# Reading a minibinder's interface with an acetyltransferase

The target is ribosomal-protein-alanine N-acetyltransferase from Actinomycetes, or possibly one domain of it. The site spans several strands and their neighboring helices and loops, mixing acidic and basic side chains with aromatic and aliphatic patches.

Target sequence: MAGVNHRLRPMRRIDVDPVMALERALFAEDAWSEAMLRDEMSRSSRHYLVAEAVPPEGTARAEEPDGAAAAPIIGYAGLRAVPPEGDVQTIAVARSAWGSGVGTALLTELLAEAARREVTDVFLEVRSDNPRARELYRRFGFVEIGVRRGYYKDADAIVMRRSHPAGSGAAEGSEGVDEDPEKKTR

Starting minibinder, 70 residues: SRRAELSAAIAAFIRRQRRDEGLTPEDAYHRAARRFLPYGVDPEQVLEVLARIYPEAADPEYARRLRSRV

Computed backbone of the complex, before any changes:
Amino acid sequence: MAGVNHRLRPMRRIDVDPVMALERALFAEDAWSEAMLRDEMSRSSRHYLVAEAVPPEGTARAEEPDGAAAAPIIGYAGLRAVPPEGDVQTIAVARSAWGSGVGTALLTELLAEAARREVTDVFLEVRSDNPRARELYRRFGFVEIGVRRGYYKDADAIVMRRSHPAGSGAAEGSEGVDEDPEKKTR
Amino acid sequence: SRRAELSAAIAAFIRRQRRDEGLTPEDAYHRAARRFLPYGVDPEQVLEVLARIYPEAADPEYARRLRSRV
């Protein structure tokens, strides 16, 4: 199963259209509106990323001058940081890139940014019937702290918290870890 | 009643977050939902209180956004 190589960068206004295409494909009736995405991107307490596909290792890499063609967006994520607390607002990976470590890379960078912003506690909600996601988050240091009944259409939400008082150690065993594309909360 | 007492406590907490820390209604909502989680208060009760304080939070689109998309 060949993974898709990727590179992370800040989300820009030019990414709105391709991100919205993924949002609708992945979340359907629960998708944010474009206005809502733009509002998220405009707030200083937010940090939004995209994952771009990059050519496989060993292909015409270097150069340029300049292909100019925009790289495909295969994932995105967003952090809300209101120190000392933060939230993983969303993590989404295109189905074509599942199994490529994109979700893990996105979460790793959100947690690193949370630490840079002096967030000591990051929160998320995950479906109670998704043990793989719960285990993935545990490997990142999240601990289950409560349950919100009926939070999702047909499941409860497990509220999880990750505490990071020292500001380093964010990458505990996450390198090369399987990604879990079902990080779309809802 | 107990629900009314909890709603009043939630309202007081939300108003303090706005006044003392300058938080937006959304940010105050998230802190309240966490603060009252041990008391069995669900997000819907927090949203009801928020909407009574901030009319914009009664908009279904606004409330839907507050319910996390992780």

All structures and binding outcomes here are computer predictions, not measurements. Each step mutates the parent sequence, meaning the best design so far.

## Helix 2 and the C-terminal tail

Problem 1. Mutating aspartate 27 to glutamate and serine 68 to asparagine would impair recognition of the target. True?

Solution. True, recognition is predicted to suffer, so the parent sequence stays. Asp27, on helix 2, forms a salt bridge with target Arg80 and rests against Val82. Ser68, in the tail, hydrogen bonds to target Glu125 and Tyr151. The variant cannot be placed reliably, and this step does not separate the two mutations.

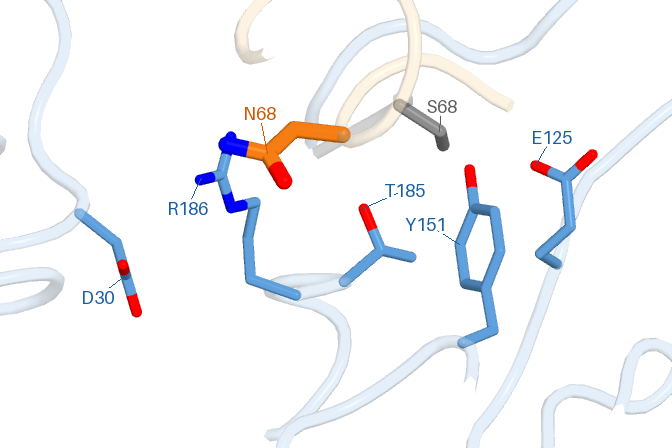
Serine 68 to asparagine is overlaid on the parent pose, with the old side chain gray, the new one orange and target residues, including Glu125 and Tyr151, blue. Dashes in these pictures mark polar contacts in a single prediction; the description keeps to bonds found in a majority of the models.

Problem 2. Do leucine 23 to isoleucine and arginine 34 to glycine make a better binder?

Solution. No, a worse one is predicted, with no dependable pose, and both are dropped. Loop residue Leu23 only grazes target Val82, whereas Arg34 on helix 2 forms salt bridges with target Glu85 and Asp87 and leans on Phe123. Glycine cannot supply those contacts and may also loosen the helix.

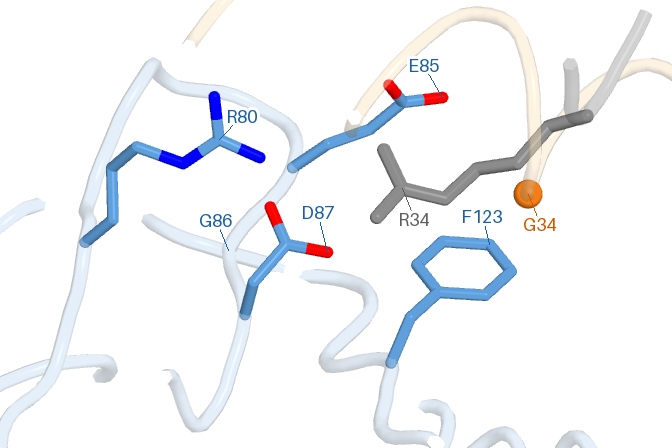
Arginine 34 to glycine is shown with target Glu85, Asp87 and Phe123.

Problem 3. With leucine 37 to isoleucine and valine 70 to phenylalanine, does the binder become less sticky toward the target?

Solution. Yes, it is modelled as less sticky, and the parent sequence stands. Leu37 on helix 2 lies against target Gly146 and Val159, and the terminal Val70 against target Val88 and Leu124. Both replacements remain hydrophobic, so shape or bulk may be the difficulty, though the variant's placement is too uncertain to tell.

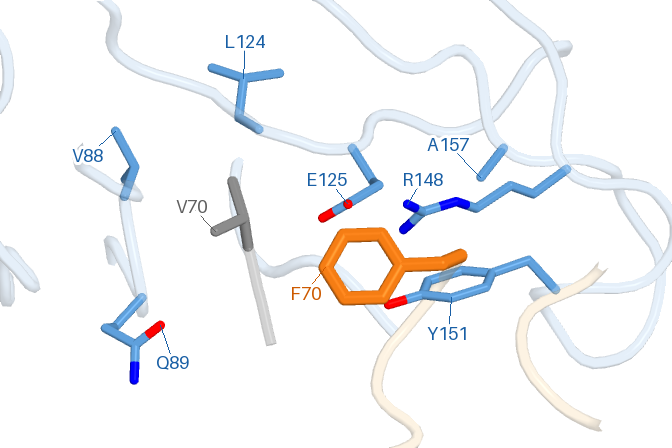
Valine 70 to phenylalanine is overlaid on the parent pose near target Val88 and Leu124.

Problem 4. Might aspartate 27 to glutamate alone be expected to weaken binding?

Solution. Yes, poorer binding is expected, and Asp27 stays. The charge is unchanged, yet the variant has no trustworthy pose. This suggests that the fit against target Arg80 and Val82 depends on aspartate's shorter reach.

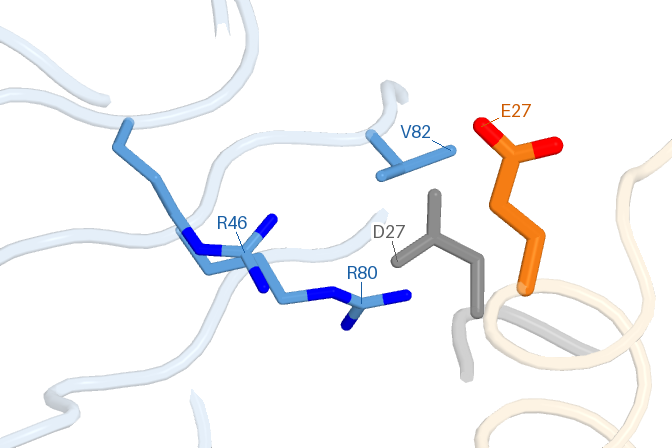
Aspartate 27 to glutamate is shown with target Arg46, Arg80 and Val82.

Problem 5. How does a variant with histidine 30 to glutamine and glycine 40 to alanine compare with the parent sequence in affinity?

Solution. Its predicted affinity falls short, and it is set aside. His30 on helix 2 lies against target Arg80, while loop residue Gly40 has no lasting target contact. Losing the flat ring or restricting the loop could each matter, but no reliable pose emerges to distinguish them.

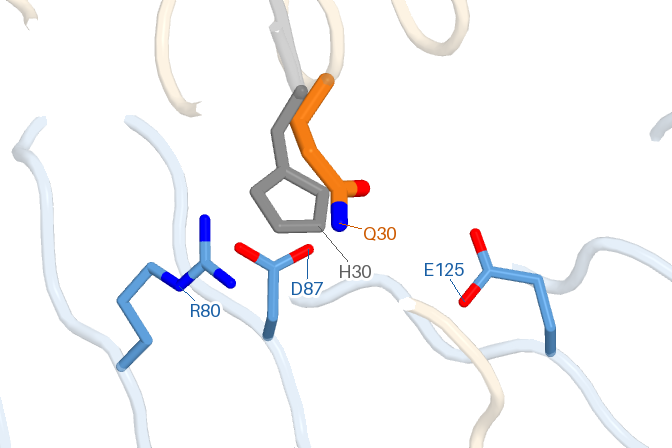
Histidine 30 to glutamine is shown with target Arg80, Asp87 and Glu125.

Problem 6. Mutating alanine 33 to phenylalanine, glutamate 61 to isoleucine, arginine 69 to methionine and valine 70 to threonine would impair recognition. True?

Solution. True, computed recognition declines, and none is kept. Ala33 on helix 2 and Glu61 on helix 4 only brush the target. Tail residue Arg69, however, pairs with target Glu23, lies against Phe27 and Trp32, and hydrogen bonds to Gln89 and Thr90. The new pose is unresolved, but methionine cannot form the salt bridge, and threonine brings a hydroxyl to Val70's hydrophobic contact.

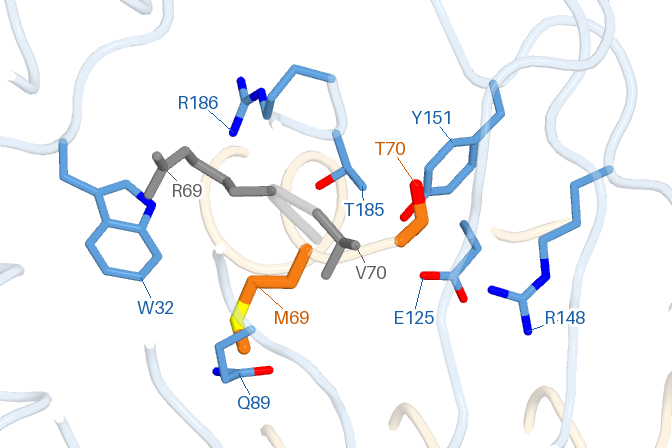
Valine 70 to threonine and arginine 69 to methionine are overlaid on the parent pose near target Trp32, Gln89 and Glu125.

Problem 7. Do glutamate 26 to lysine, arginine 34 to methionine, arginine 65 to tyrosine and serine 68 to glutamate make a better binder?

Solution. No, the prediction is a worse binder of uncertain placement, so the parent sequence remains. Three mutations remove salt-bridging residues: Glu26 on helix 2 pairs with target Arg43 and Arg46, Arg34 with target Glu85 and Asp87, and Arg65 on helix 4 with target Asp39. The fourth puts an acid where serine bonds to target Glu125. Any could contribute.

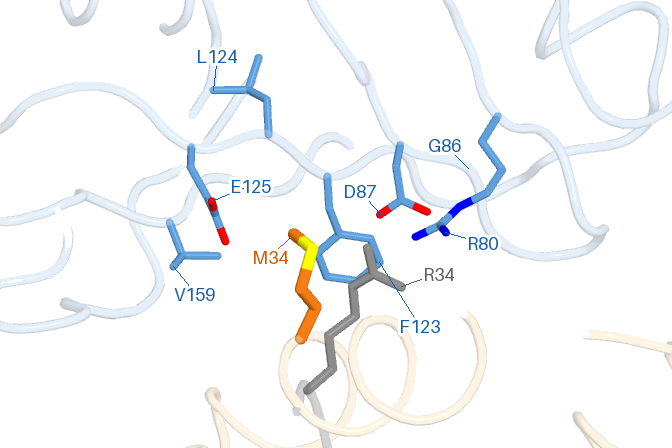
Arginine 34 to methionine is shown with target Arg80, Asp87 and Phe123.

Problem 8. With arginine 34 to tyrosine and valine 70 to aspartate, does the binder become less sticky?

Solution. Yes, it is predicted to be less sticky, and neither is retained. Tyrosine gives up Arg34's salt bridges, and aspartate puts a charge where valine meets hydrophobic target Val88 and Leu124. Without a settled pose, both explanations are tentative.

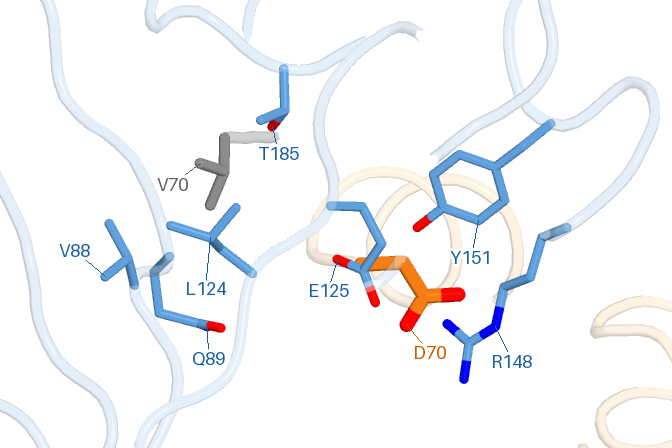
Valine 70 to aspartate is overlaid on the parent pose near target Val88, Leu124 and Glu125.

## Around the target's strands

Problem 9. Might alanine 33 to aspartate, arginine 34 to tyrosine, arginine 69 to glutamine and valine 70 to tyrosine be expected to weaken binding?

Solution. No, predicted binding is similar, and the parent sequence stays. In a shifted pose, Asp33 gains a salt bridge with target Arg148. Tyr34 hydrogen bonds to target Asp87 and Glu125 and contacts Phe123 and Val159. Meanwhile, Gln69 loses the arginine's network, Tyr70 moves to target Tyr151, and binder Pro43 loses its packing. Gains along helix 2 may offset these losses.

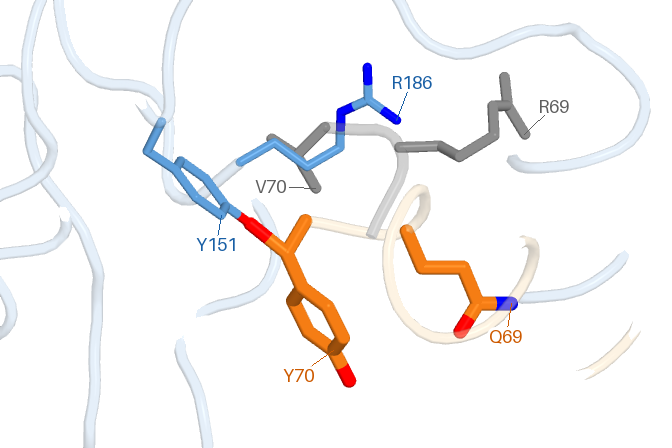
Valine 70 to tyrosine and arginine 69 to glutamine appear near target Tyr151 and Arg186, with the old binder overlaid on the new pose.

Problem 10. How does a variant with arginine 34 to histidine and proline 43 to alanine compare with the parent sequence in affinity?

Solution. It is predicted to outperform the parent sequence, and replaces it. His34 keeps the contact with target Phe123 and trades salt bridges for hydrogen bonds to Glu85 and Asp87. Being largely neutral, it may also relieve repulsion from nearby target Arg80. On helix 3, Pro43 rests on target Arg148 and Tyr151, whereas Ala43 only skims Arg148. Binder His30 and Arg31 gain hydrogen bonds to target Arg80 and the Val82 backbone, respectively. Neither mutation can be credited alone.

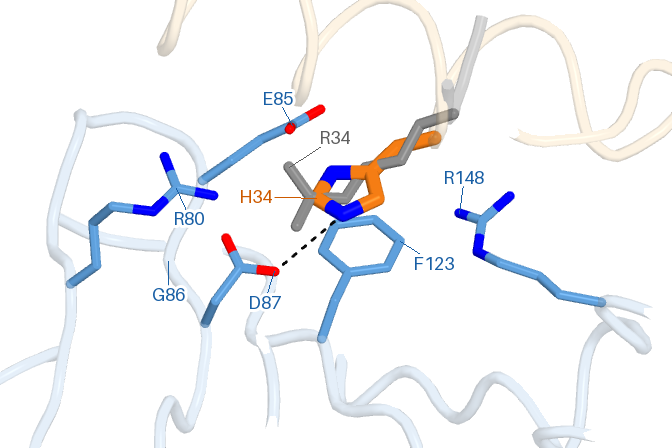
Arginine 34 to histidine is shown with target Arg80, Glu85, Asp87 and Phe123.

Problem 11. Mutating leucine 37 to lysine and arginine 69 to leucine would impair recognition. True?

Solution. True, predicted recognition drops sharply, and both are discarded. Lysine brings a charge to Leu37's nonpolar contact with target Ile145, Gly146 and Val159. Arg69, which in this parent sequence only rests against target Asp30, loses its charge and side-chain hydrogen bonding. Either could be costly, but no credible pose shows which.

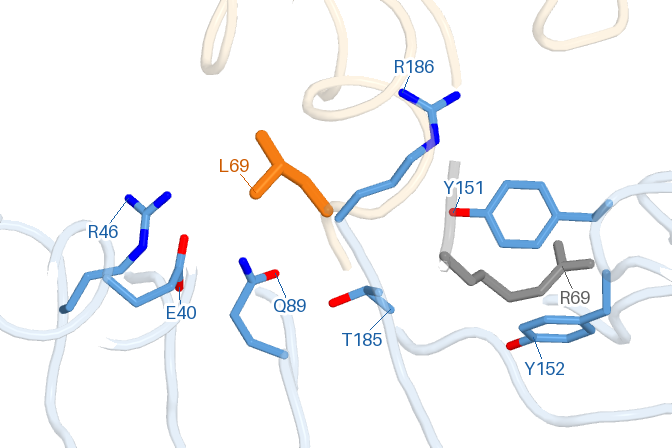
Arginine 69 to leucine is overlaid on the parent pose near target Gln89, Tyr151 and Tyr152.

## The tail's backbone

Problem 12. Do serine 68 to glycine and valine 70 to alanine make a better binder?

Solution. Yes, by prediction they do, and both are carried forward. In the parent sequence as now modelled, Ser68 scarcely reaches target Arg186 and Val70 has no stable contact. Gly68 makes a backbone hydrogen bond with target Tyr152. Ala70 settles against target Val88, Leu124 and Tyr137 and bonds backbone to backbone with Glu125. Smaller residues may let the tail seat more closely, outweighing the loss of binder His30's hydrogen bond and Arg69's contact with target Asp30.

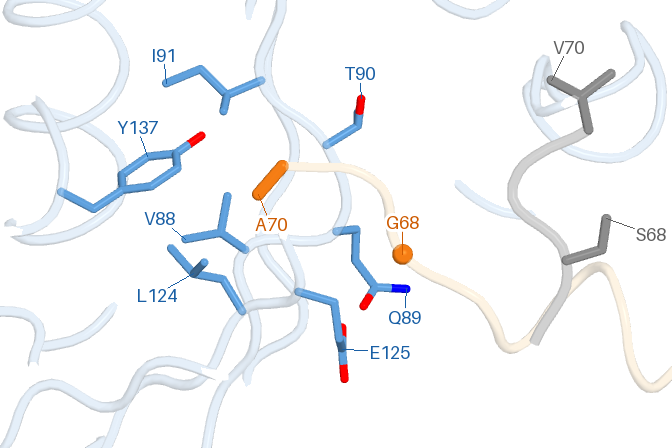
Valine 70 to alanine and serine 68 to glycine appear near target Val88, Leu124, Glu125 and Tyr137, with the old binder overlaid on the new pose.

Problem 13. With arginine 67 to proline, does the binder become less sticky?

Solution. Yes, it is computed to be far less sticky, so Arg67 stays. This tail arginine makes a backbone hydrogen bond with target Trp32 and lies against Tyr151, while proline merely grazes target Gln89 and Arg186. The pose shifts, and despite some new helix 2 contacts, binder Ala33, Ala43 and Arg65 lose interactions. Proline's rigid ring and missing amide hydrogen plausibly disrupt the tail's path.

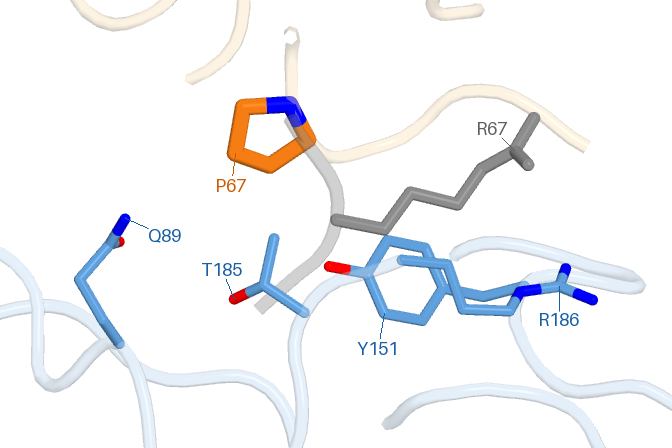
Arginine 67 to proline is shown with target Gln89, Tyr151 and Arg186.

## The interface rim and beyond

Problem 14. Might glutamate 44 to glutamine be expected to weaken binding?

Solution. No, better binding is expected, and Gln44 joins the parent sequence. Neither residue at this helix 3 position steadily touches the target, although binder His30 regains its hydrogen bond to target Arg80. Removing a charge may act indirectly; local contacts do not explain the gain.

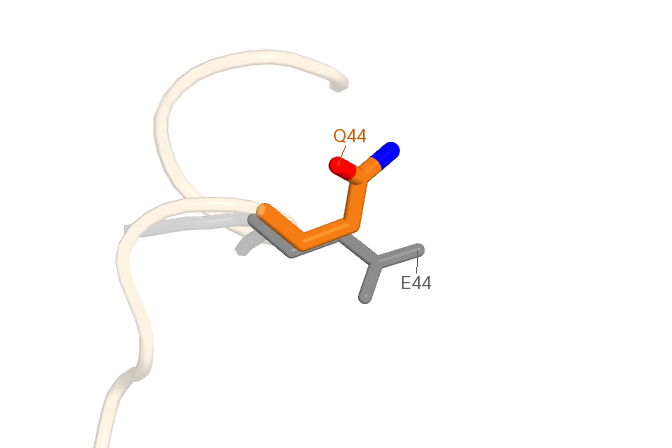
Glutamate 44 to glutamine is shown, with no target residue close enough to draw.

Problem 15. How does a variant with serine 7 to asparagine, alanine 8 to arginine, tyrosine 62 to phenylalanine and arginine 65 to glycine compare with the parent sequence in affinity?

Solution. Its predicted affinity is higher, and all four are kept. Positions 7 and 8 on helix 1 and 62 on helix 4 have no persistent target contact before or after. Arg65 touches target Met36 and pairs with Asp39, but sits near the target's positive Arg43; Gly65 only brushes target Trp32 and Met36. Reduced repulsion might help, but no mutation is isolated.

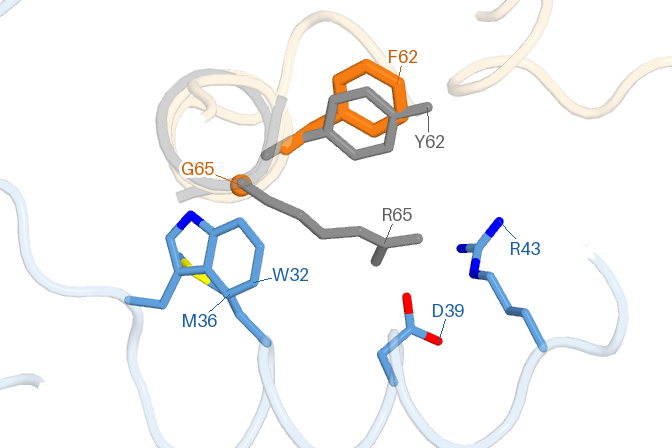
Arginine 65 to glycine and tyrosine 62 to phenylalanine are shown with target Trp32, Met36, Asp39 and Arg43.

## The whole interface

The best design comes from step 15 and includes the mutations of steps 10, 12 and 14. It is predicted to bind far better than the start, with a confidently modelled interface.

Final sequence: SRRAELNRAIAAFIRRQRRDEGLTPEDAYHRAAHRFLPYGVDAQQVLEVLARIYPEAADPEFARGLRGRA

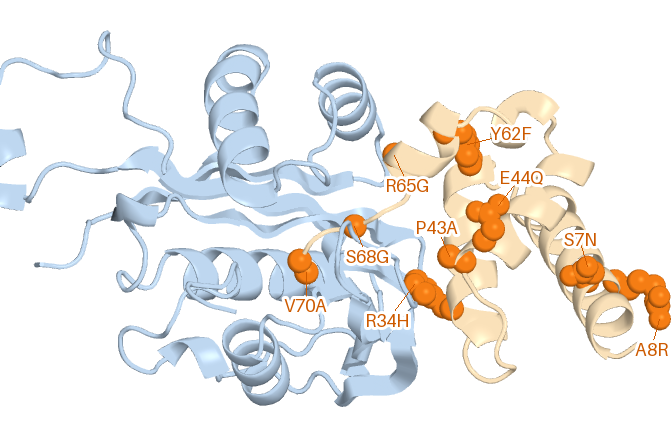
The final complex shows the target in pale blue and the binder in pale orange, with side chains that differ from the start as orange spheres.

On helix 2, the predictions favor an acid at position 26 facing target Arg43, and a short aspartate at 27 for target Arg46 and Arg80. His30 lies against target Arg80, and Arg31 bonds to the target backbone at Val82 and Pro83. Position 34 appears suited to a hydrogen-bonding ring such as histidine, and 37 to leucine against target Ile145 and Val159.

In the tail, they favor Arg67 against target Tyr151, small residues at 68 and 70, and Arg69, which in the final model again engages target Glu23, Phe27, Trp32 and the strand around Thr90.

The clearest things to avoid are glutamate at binder position 27 and proline at 67, each tested alone. Combined mutations suggest, less firmly, avoiding a charge at 37 or 70 and keeping the arginine at 69.